Mutating an antibody Fv against an actinomycete acyl carrier protein

The site on this acyl carrier protein from Actinomycetes posed a mixed chemical problem. Acidic side chains and loop backbone lay among hydrophobic residues, so a binder had to cover nonpolar surface without stranding charges away from water. All structures and outcomes here came from computation, and no affinity was measured.

Target sequence: MEAQVRTILREHSGLGNAVRAIGIHDSLWLMGMTSAASVEVMLALESTFGFEFPDSELRHATFASIFSIVRSVRDLTGSVAR

Starting Fv: VH: EVQLQQSGPVLVKPGASVKISCKASGYDIILARHHWVRQSNGKSLEWIGRIFPLAGTISYKHNFKDKASLTVDKSSSTAYMELHSLTSEDSAVYYCARLRENYWGQGTTLTVSS VL: QAVVTQESALTTSPGETVTLTCRSSTGDAAALHFLNWVQEKPDHLFTGLIAGATNRMPGVPARFSGSLIGDKAALTITGAQTEDEAIYFCALLQNPSYVFGGGTKLTVL

Structure prediction before any mutation:
């Protein structure tokens, strides 16, 4: 899952290849991901993993890091590694 | 509490257009996906389309893309579906819904009668 | 495009436990995690019961529960009541759309 999330971020976050060097807990917002880019990331996550974010998950904290994205996607898709 | 309040029943002639409203309360309409569904003859449910204002996207089932037009008005917190070129086959109960969250409007009965 | 299959009708009695099932034609068990259950009562009144396969909606009686059993989603009514006589639909996410089952008519005698 992390590798797919990194691919989505590389393609949609506006951060490009810098994603390669981003630690799992590093702030994507401080790295320069915009609100508009985060919507593109959200849509790509939904398409890739076959789910929809509820509106309660459409908040700054959800997209703050690779870790928070992976946790949210795992929780919403019912992945076993919970 | 989440509520979706739809406009009242409509009787129109073939060829007319109608605009059905869905007033949102208890949530931010910009963050929500509003789906539209119809139930014909009291049996089958048919998905029509979805509008998602945050992403700026609208999706339609293929057979509805020339029949339905979806909009949202943030200032009134209201979602709309306009139906065009109505025929008797469009007579149904129409629902707005937040399907992921499983909240449903009360339905709007549309009767298209010659 | 998935086809969602439900029992057409079931009959139960007050106090009995009844289970309704929902299956997707794709057989994709992971997709069932997004399946919803909806109750239709007379005159076309729809009430969401279960979201995301297992999550009971606010205000829904505790006798309703959702689960996943093998390749099926299940709605279980533990101690059915006469007011539970209704049509029950399942709705499956097929982003951006939803696919509905044909509905199960539950009779409580």
């Amino acid at each position: 899952m992390e590798a797919q999330v990194r691919t989505i971020l590389r393609e949609h976050s506006g951060l490009g290849n810098a994603v390669r060097a981003i630690g799992i807990h590093d702030s994507l917002w401080l790295m320069g991901m915009t609100s508009a880019a985060s919507v593109e990331v959200m849509l790509a996550l939904e398409s890739t993993f076959g789910f929809e974010f509820p509106d309660s998950e459409l908040r700054h904290a959800t997209f703050a890091s690779i870790f928070s994205i992976v946790r949210s996607v795992r929780d919403l898709t019912g992945s076993v590694a919970r | 509490e989440v509520q979706l309040q739809q406009s009242g029943p409509v009787l129109v002639k073939p060829g007319a257009s109608v605009k059905i409203s869905c007033k949102a309360s208890g949530y931010d309409i910009i963050l929500a996906r509003h789906h539209w569904v119809r139930q014909s003859n009291g049996k089958s449910l048919e998905w029509i389309g979805r509008i998602f204002p945050l992403a700026g996207t609208i999706s339609y089932k293929h057979n509805f893309k020339d029949k339905a037009s979806l909009t949202v008005d943030k200032s009134s917190s209201t979602a709309y579906m306009e139906l065009h070129s109505l025929t008797s086959e469009d007579s149904a109960v129409y629902y707005c819904a937040r399907l992921r969250e499983n909240y449903w409007g009360q339905g709007t009965t549309l009767t298209v009668s010659s | 495009q998935a086809v969602v299959t439900q029992e057409s009708a079931l009959t139960t009695s007050p106090g009995e436990t009844v289970t309704l099932t929902c299956r997707s034609s794709t057989g994709d068990a992971a997709a069932l995690h997004f399946l919803n259950w909806v109750q239709e009562k007379p005159d076309h009144l729809f009430t969401g019961l279960i979201a995301g396969a297992t999550n009971r909606m606010p205000g829904v009686p505790a006798r309703f529960s959702g689960s996943l059993i093998g390749d099926k989603a299940a709605l279980t009514i533990t101690g059915a009541q006469t007011e539970d006589e209704a049509i029950y639909f399942c709705a499956l996410l097929q982003n951006p759309s939803y696919v509905f089952g044909g509905g199960t008519k539950l009779t409580v005698l």

Binder residues are marked HC (heavy chain) or LC (light chain), and unmarked residues belong to the target. Numbering is sequential along each chain.

In the starting model, HC R33, R50 and R98 formed salt bridges with E46, E52 and D55, respectively. HC F52, L54 and A55, in CDR-H2, covered V39, M42, L43 and L58, while the light chain gathered around F51. Each design was built on the best so far, the incumbent, and compared with it.

The first design combined LC H33K and LC N95L, and its predicted binding was stronger than that of the starting Fv. In CDR-L1, histidine had only grazed T77 and G78, whereas the longer lysine hydrogen-bonded to the G78 backbone. In CDR-L3, leucine gave up asparagine's hydrogen bond to the F51 backbone but lay against G50, F51 and E52. Either gain could have been responsible, and both mutations were carried forward.

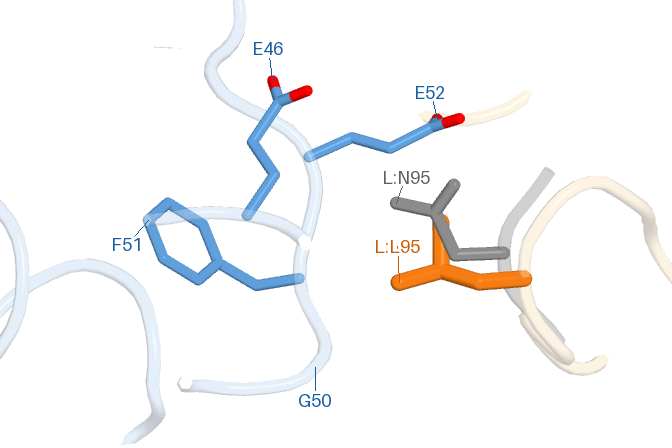
LC N95L beside E46, G50, F51 and E52, with the old side chain gray, the new one orange and target residues blue. Throughout, dashed lines are the polar contacts of just the one model drawn; the discussion ignores those that don't recur across predictions.

Given HC H35D and LC L93I, the model expected greatly diminished binding and could not place the Fv reliably. HC H35 had been at the edge of E52, so aspartate may have brought like charges together. LC L93 had rested on F51 and E52, where isoleucine's earlier branch may have fitted poorly.

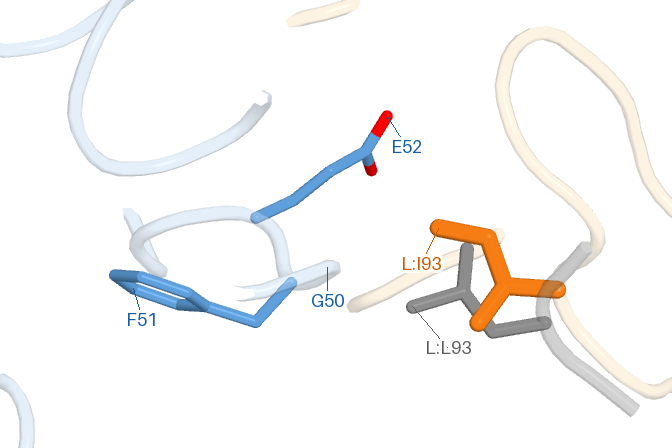
LC L93I with G50, F51 and E52.

The HC R98I and LC F34M variant was predicted to bind far less tightly than the incumbent. No dependable complex emerged, leaving only the old contacts to interpret. Isoleucine could not reproduce the CDR-H3 salt bridge to D55, and flexible methionine replaced a ring that had covered F51 and T77.

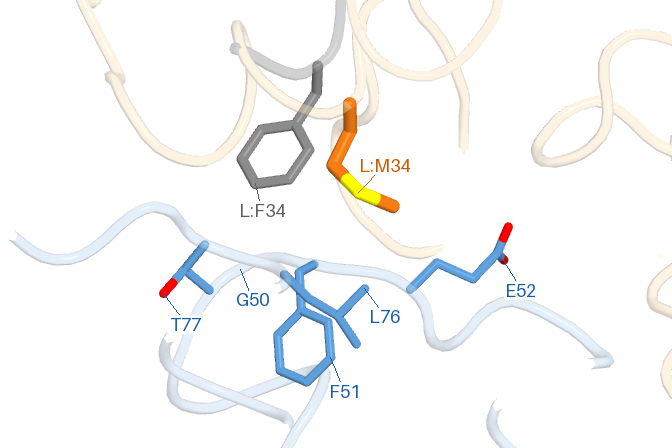
LC F34M with F51, L76 and T77.

HC F52M and LC Y98K were assessed next, and modelled binding was much weaker, with the Fv's position uncertain. The HC F52 ring had sat against M42 and L58, and methionine may have lacked the shape to replace it. LC Y98 had only brushed E52, and offering that acid a lysine did not rescue the pair.

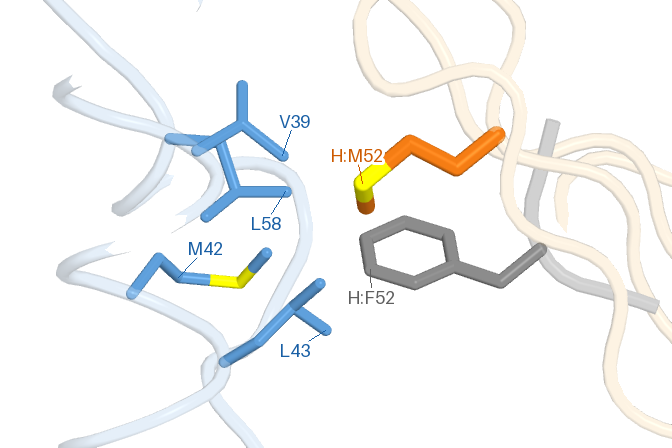
HC F52M with V39, M42, L43 and L58.

With HC L54A and HC R98S, expected binding fell sharply, and the model settled on no clear arrangement. Alanine cut back the side chain that had met V39, while serine was too short and uncharged to replace the salt bridge to D55. Either loss might have sufficed.

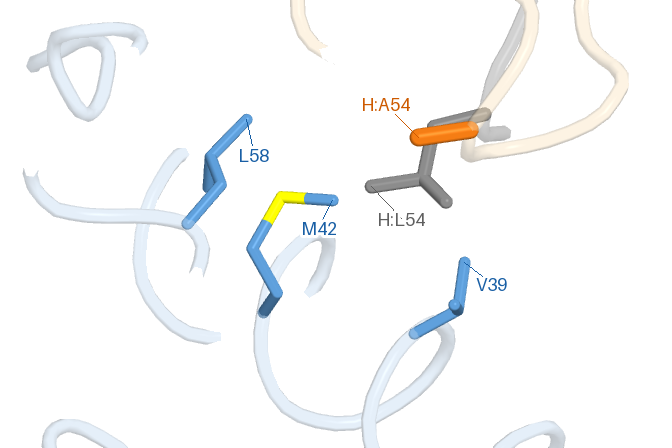
HC L54A with V39, M42 and L58.

A variant carrying HC R33L and HC L54V was computed to bind much more weakly and lacked a trustworthy pose. In the incumbent, the CDR-H1 arginine had bridged E46 and E52 and hydrogen-bonded to the F53 backbone. Leucine could supply none of that polar chemistry, and valine shortened the reach toward V39.

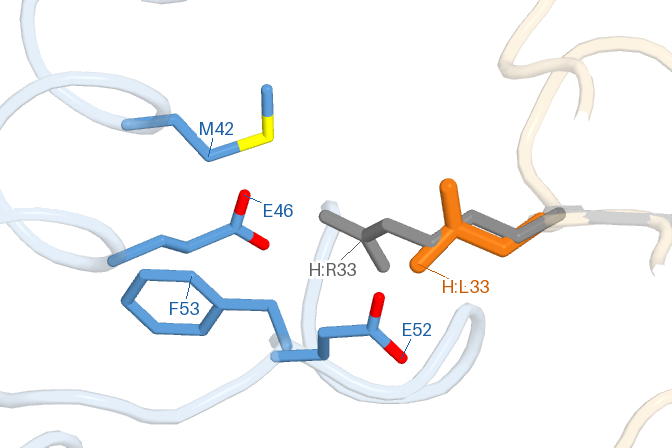
HC R33L, laid onto the earlier design's pose, with M42, E46, E52 and F53.

For HC Y27M with HC R50L, predicted binding was on par with the incumbent's. Methionine skimmed D55 as tyrosine had. Leucine lost the salt bridge to E52 and found no lasting contact of its own. That bridge therefore seemed dispensable, perhaps because HC R33 also paired with E52. The incumbent was retained.

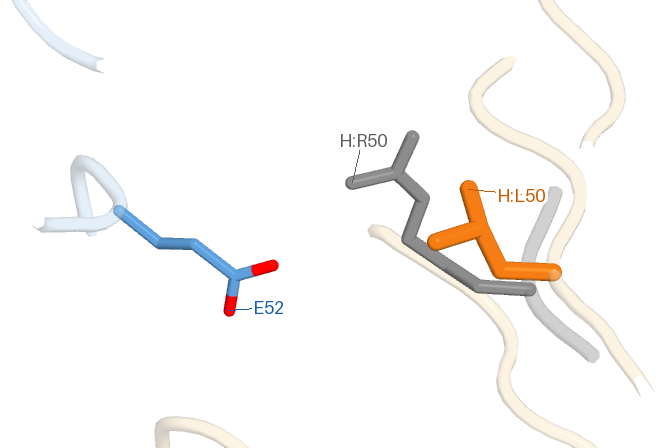
HC R50L with E52.

Given HC R33W and HC R98G, the model anticipated severely reduced binding and offered no credible complex. The two arginines had paired with E46, E52 and D55. Tryptophan offered bulk and a hydrogen-bond donor but no charge, and glycine offered no side chain, so those acids were probably left poorly compensated.

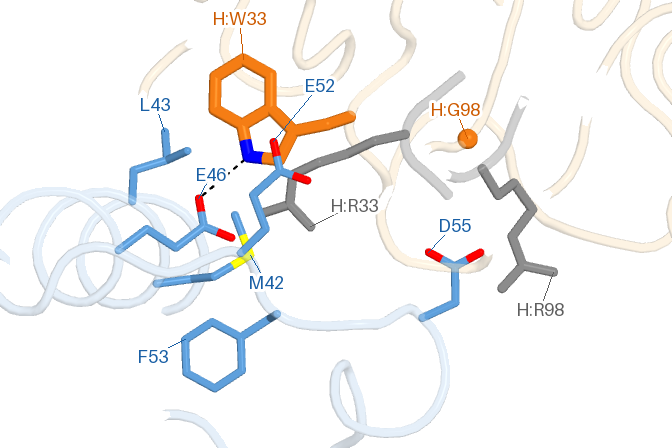
HC R33W and HC R98G with E46, E52, F53 and D55.

The LC L93T and LC L95Q variant was expected to bind less tightly than the incumbent. The smaller, polar threonine let go of F51 and E52. Glutamine hydrogen-bonded to the F51 backbone and still lay against E52, but lost leucine's nonpolar contact with G50 and F51. Thinner cover over F51 was a plausible cause, though the mutations were not separated.

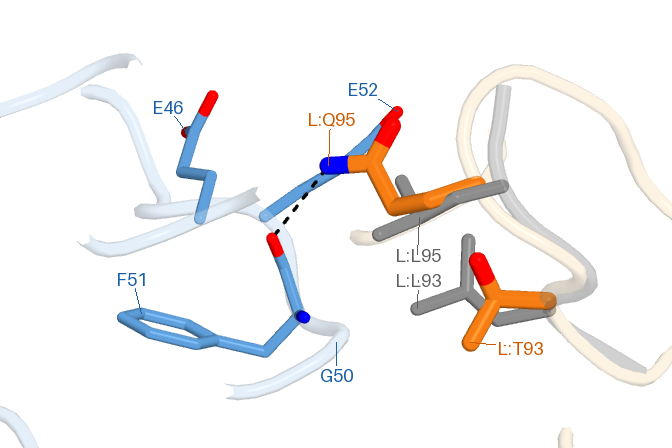
LC L95Q and LC L93T with E46, G50, F51 and E52.

HC A32K and HC F52I came next, with predicted binding far below the incumbent's and no well-defined pose. Alanine had made no persistent target contact, so lysine's effect was hard to judge. Isoleucine kept HC position 52 hydrophobic but removed the flat ring that had met M42 and L58.

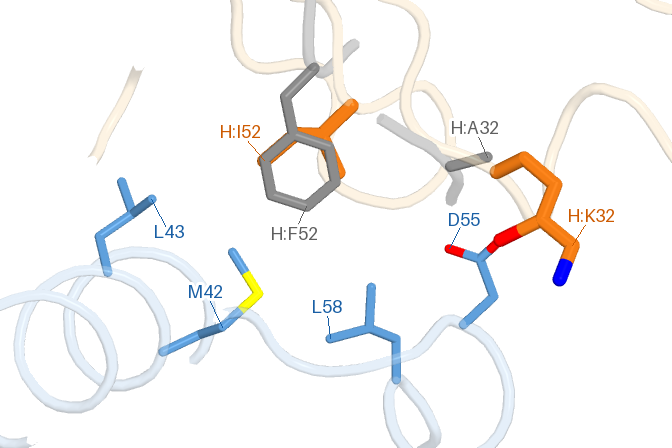
HC F52I and HC A32K with M42, L43, D55 and L58.

With LC A29I and LC A53L, the model expected improved binding. Neither position, in CDR-L1 and CDR-L2 respectively, held a stable target contact before or after, and LC K33 lost its hydrogen bond to G78. The contacts did not explain the gain. This design became the incumbent, with both mutations added to LC K33 and LC L95.

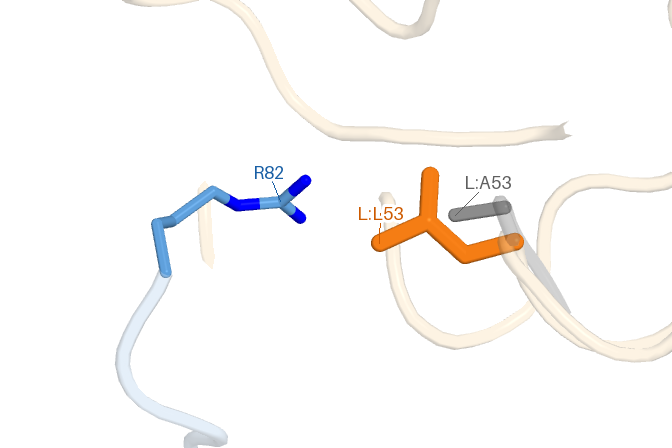
LC A53L with R82.

The LC L53I and LC L93V variant was predicted to bind less tightly than this incumbent. Isoleucine reached V80, but valine withdrew from F51 and E52 and only grazed G50. Elsewhere, HC H35 gained a hydrogen bond to E52 and HC R100 engaged L76, while HC E101 lost its bond to the D55 backbone. The new contacts apparently did not make up for the losses.

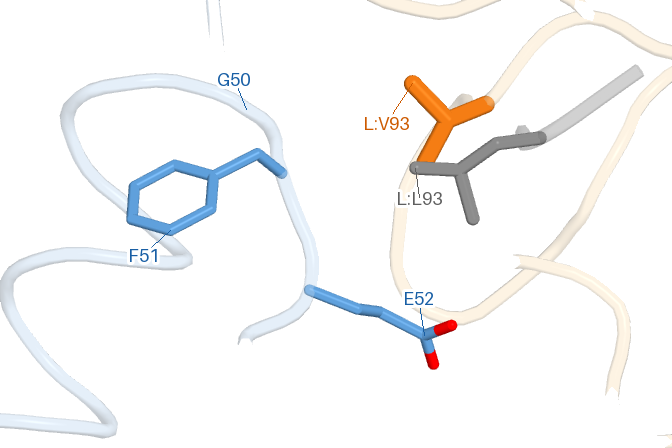
LC L93V with G50, F51 and E52.

Pairing HC L31S with HC L54A gave much weaker computed binding. Serine stayed at the fringe of D55 and L58, like the leucine before it, and alanine kept only slight contact with V39. HC E101 came away from P54, although LC K33 picked up V80. Reduced cover of V39 was a likely contributor, consistent with the earlier designs that shortened HC L54.

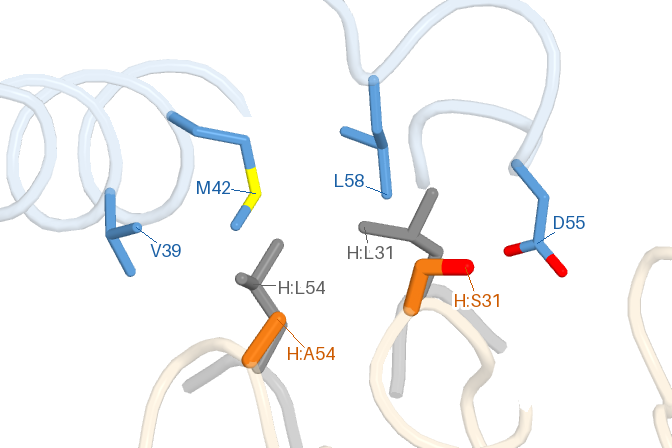
HC L54A and HC L31S with V39, M42, D55 and L58.

Given HC R50K and HC F52W, expected binding was greatly diminished. Yet lysine preserved the salt bridge to E52, and tryptophan extended the contact with M42 and L58 to L43 and E46. Lost contacts could not account for this. The larger ring may have crowded the helix or shielded E46 from water.

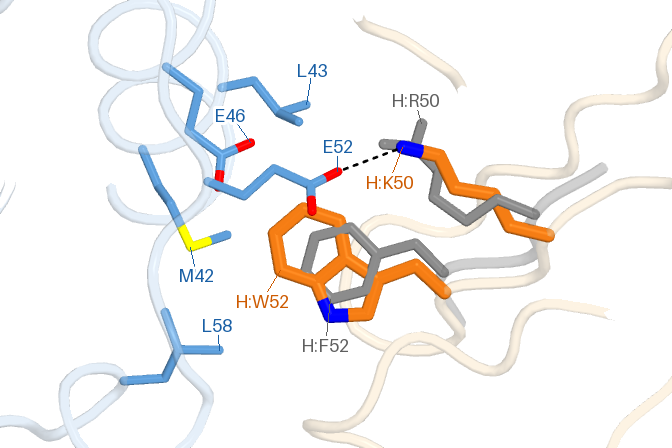
HC F52W and HC R50K with M42, L43, E46, E52 and L58.

The HC F52L and LC F34W variant was modelled as binding less tightly. Leucine lost L58 and scarcely reached M42, while tryptophan kept none of phenylalanine's contacts with F51, L76 and T77. The Fv shifted on the target, and HC E101 lost both P54 and the D55 backbone. Too little bulk on one side, or too much on the other, may have displaced it.

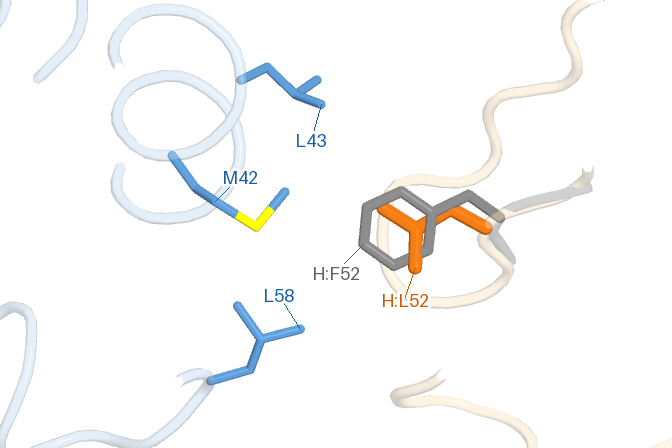
HC F52L with M42, L43 and L58.

For HC R50S with HC R100D, predicted binding was far weaker and the docking was unresolved. HC R100 had hydrogen-bonded to the E52 backbone and lain along E52 and P54. Aspartate removed that donor and put negative charge near an acid. Since the HC R50 bridge had been lost earlier without evident cost, the charge reversal was the likelier cause.

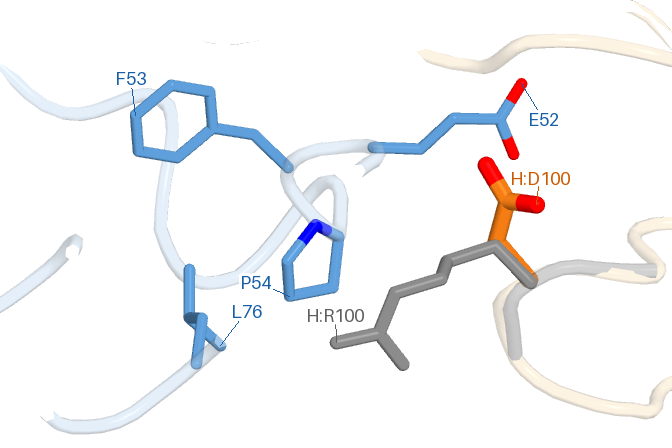
HC R100D, laid onto the earlier design's pose, with E52, F53, P54 and L76.

Given LC F34V and LC L95Q, the model expected better binding than the incumbent's. Valine only brushed G50, F51, L76 and T77, giving up the ring's closer contact. Glutamine exchanged leucine's nonpolar contacts for hydrogen bonds to the backbone of E46 and F51. The same glutamine had appeared in a less favorable design alongside LC L93T, so it may have needed LC L93 intact or the smaller LC V34, though neither idea was tested alone. Both mutations were kept.

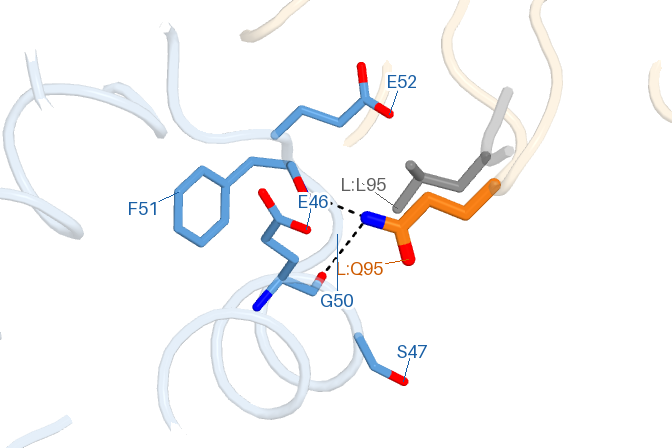
LC L95Q with E46, S47, G50, F51 and E52.

This was the best design overall, with a confidently modelled interface and predicted binding far stronger than at the start. It carried LC A29I, H33K, F34V, A53L and N95Q on an unchanged heavy chain, and LC Y98 now hydrogen-bonded to E52.

Final Fv: VH: EVQLQQSGPVLVKPGASVKISCKASGYDIILARHHWVRQSNGKSLEWIGRIFPLAGTISYKHNFKDKASLTVDKSSSTAYMELHSLTSEDSAVYYCARLRENYWGQGTTLTVSS VL: QAVVTQESALTTSPGETVTLTCRSSTGDIAALKVLNWVQEKPDHLFTGLIAGLTNRMPGVPARFSGSLIGDKAALTITGAQTEDEAIYFCALLQQPSYVFGGGTKLTVL

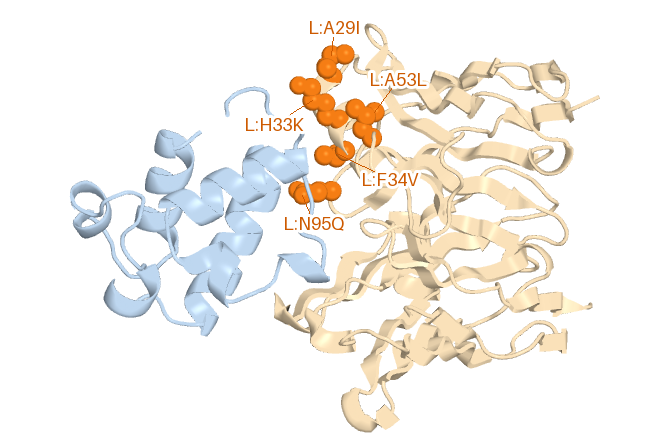
The whole final complex, with the target pale blue, the binder pale orange and side chains that differ from the start as orange spheres.

Because mutations came in pairs, the preferences at single positions remained inferences. The predictions favored arginines at HC 33, HC 98 and HC 100, facing E46, E52, D55 and the nearby backbone, whereas the HC R50 bridge appeared optional. They favored hydrophobic side chains of particular shapes: phenylalanine at HC 52 for M42 and L58, leucine at HC 54 for V39, and leucine at LC 93 for F51 and E52. The best model paired a small hydrophobe at LC 34 with a backbone-binding glutamine at LC 95. The predictions argued against adding acids near E52, removing the key arginines, shortening or rebranching those leucines, and replacing HC F52, even with a ring that touched more of the target.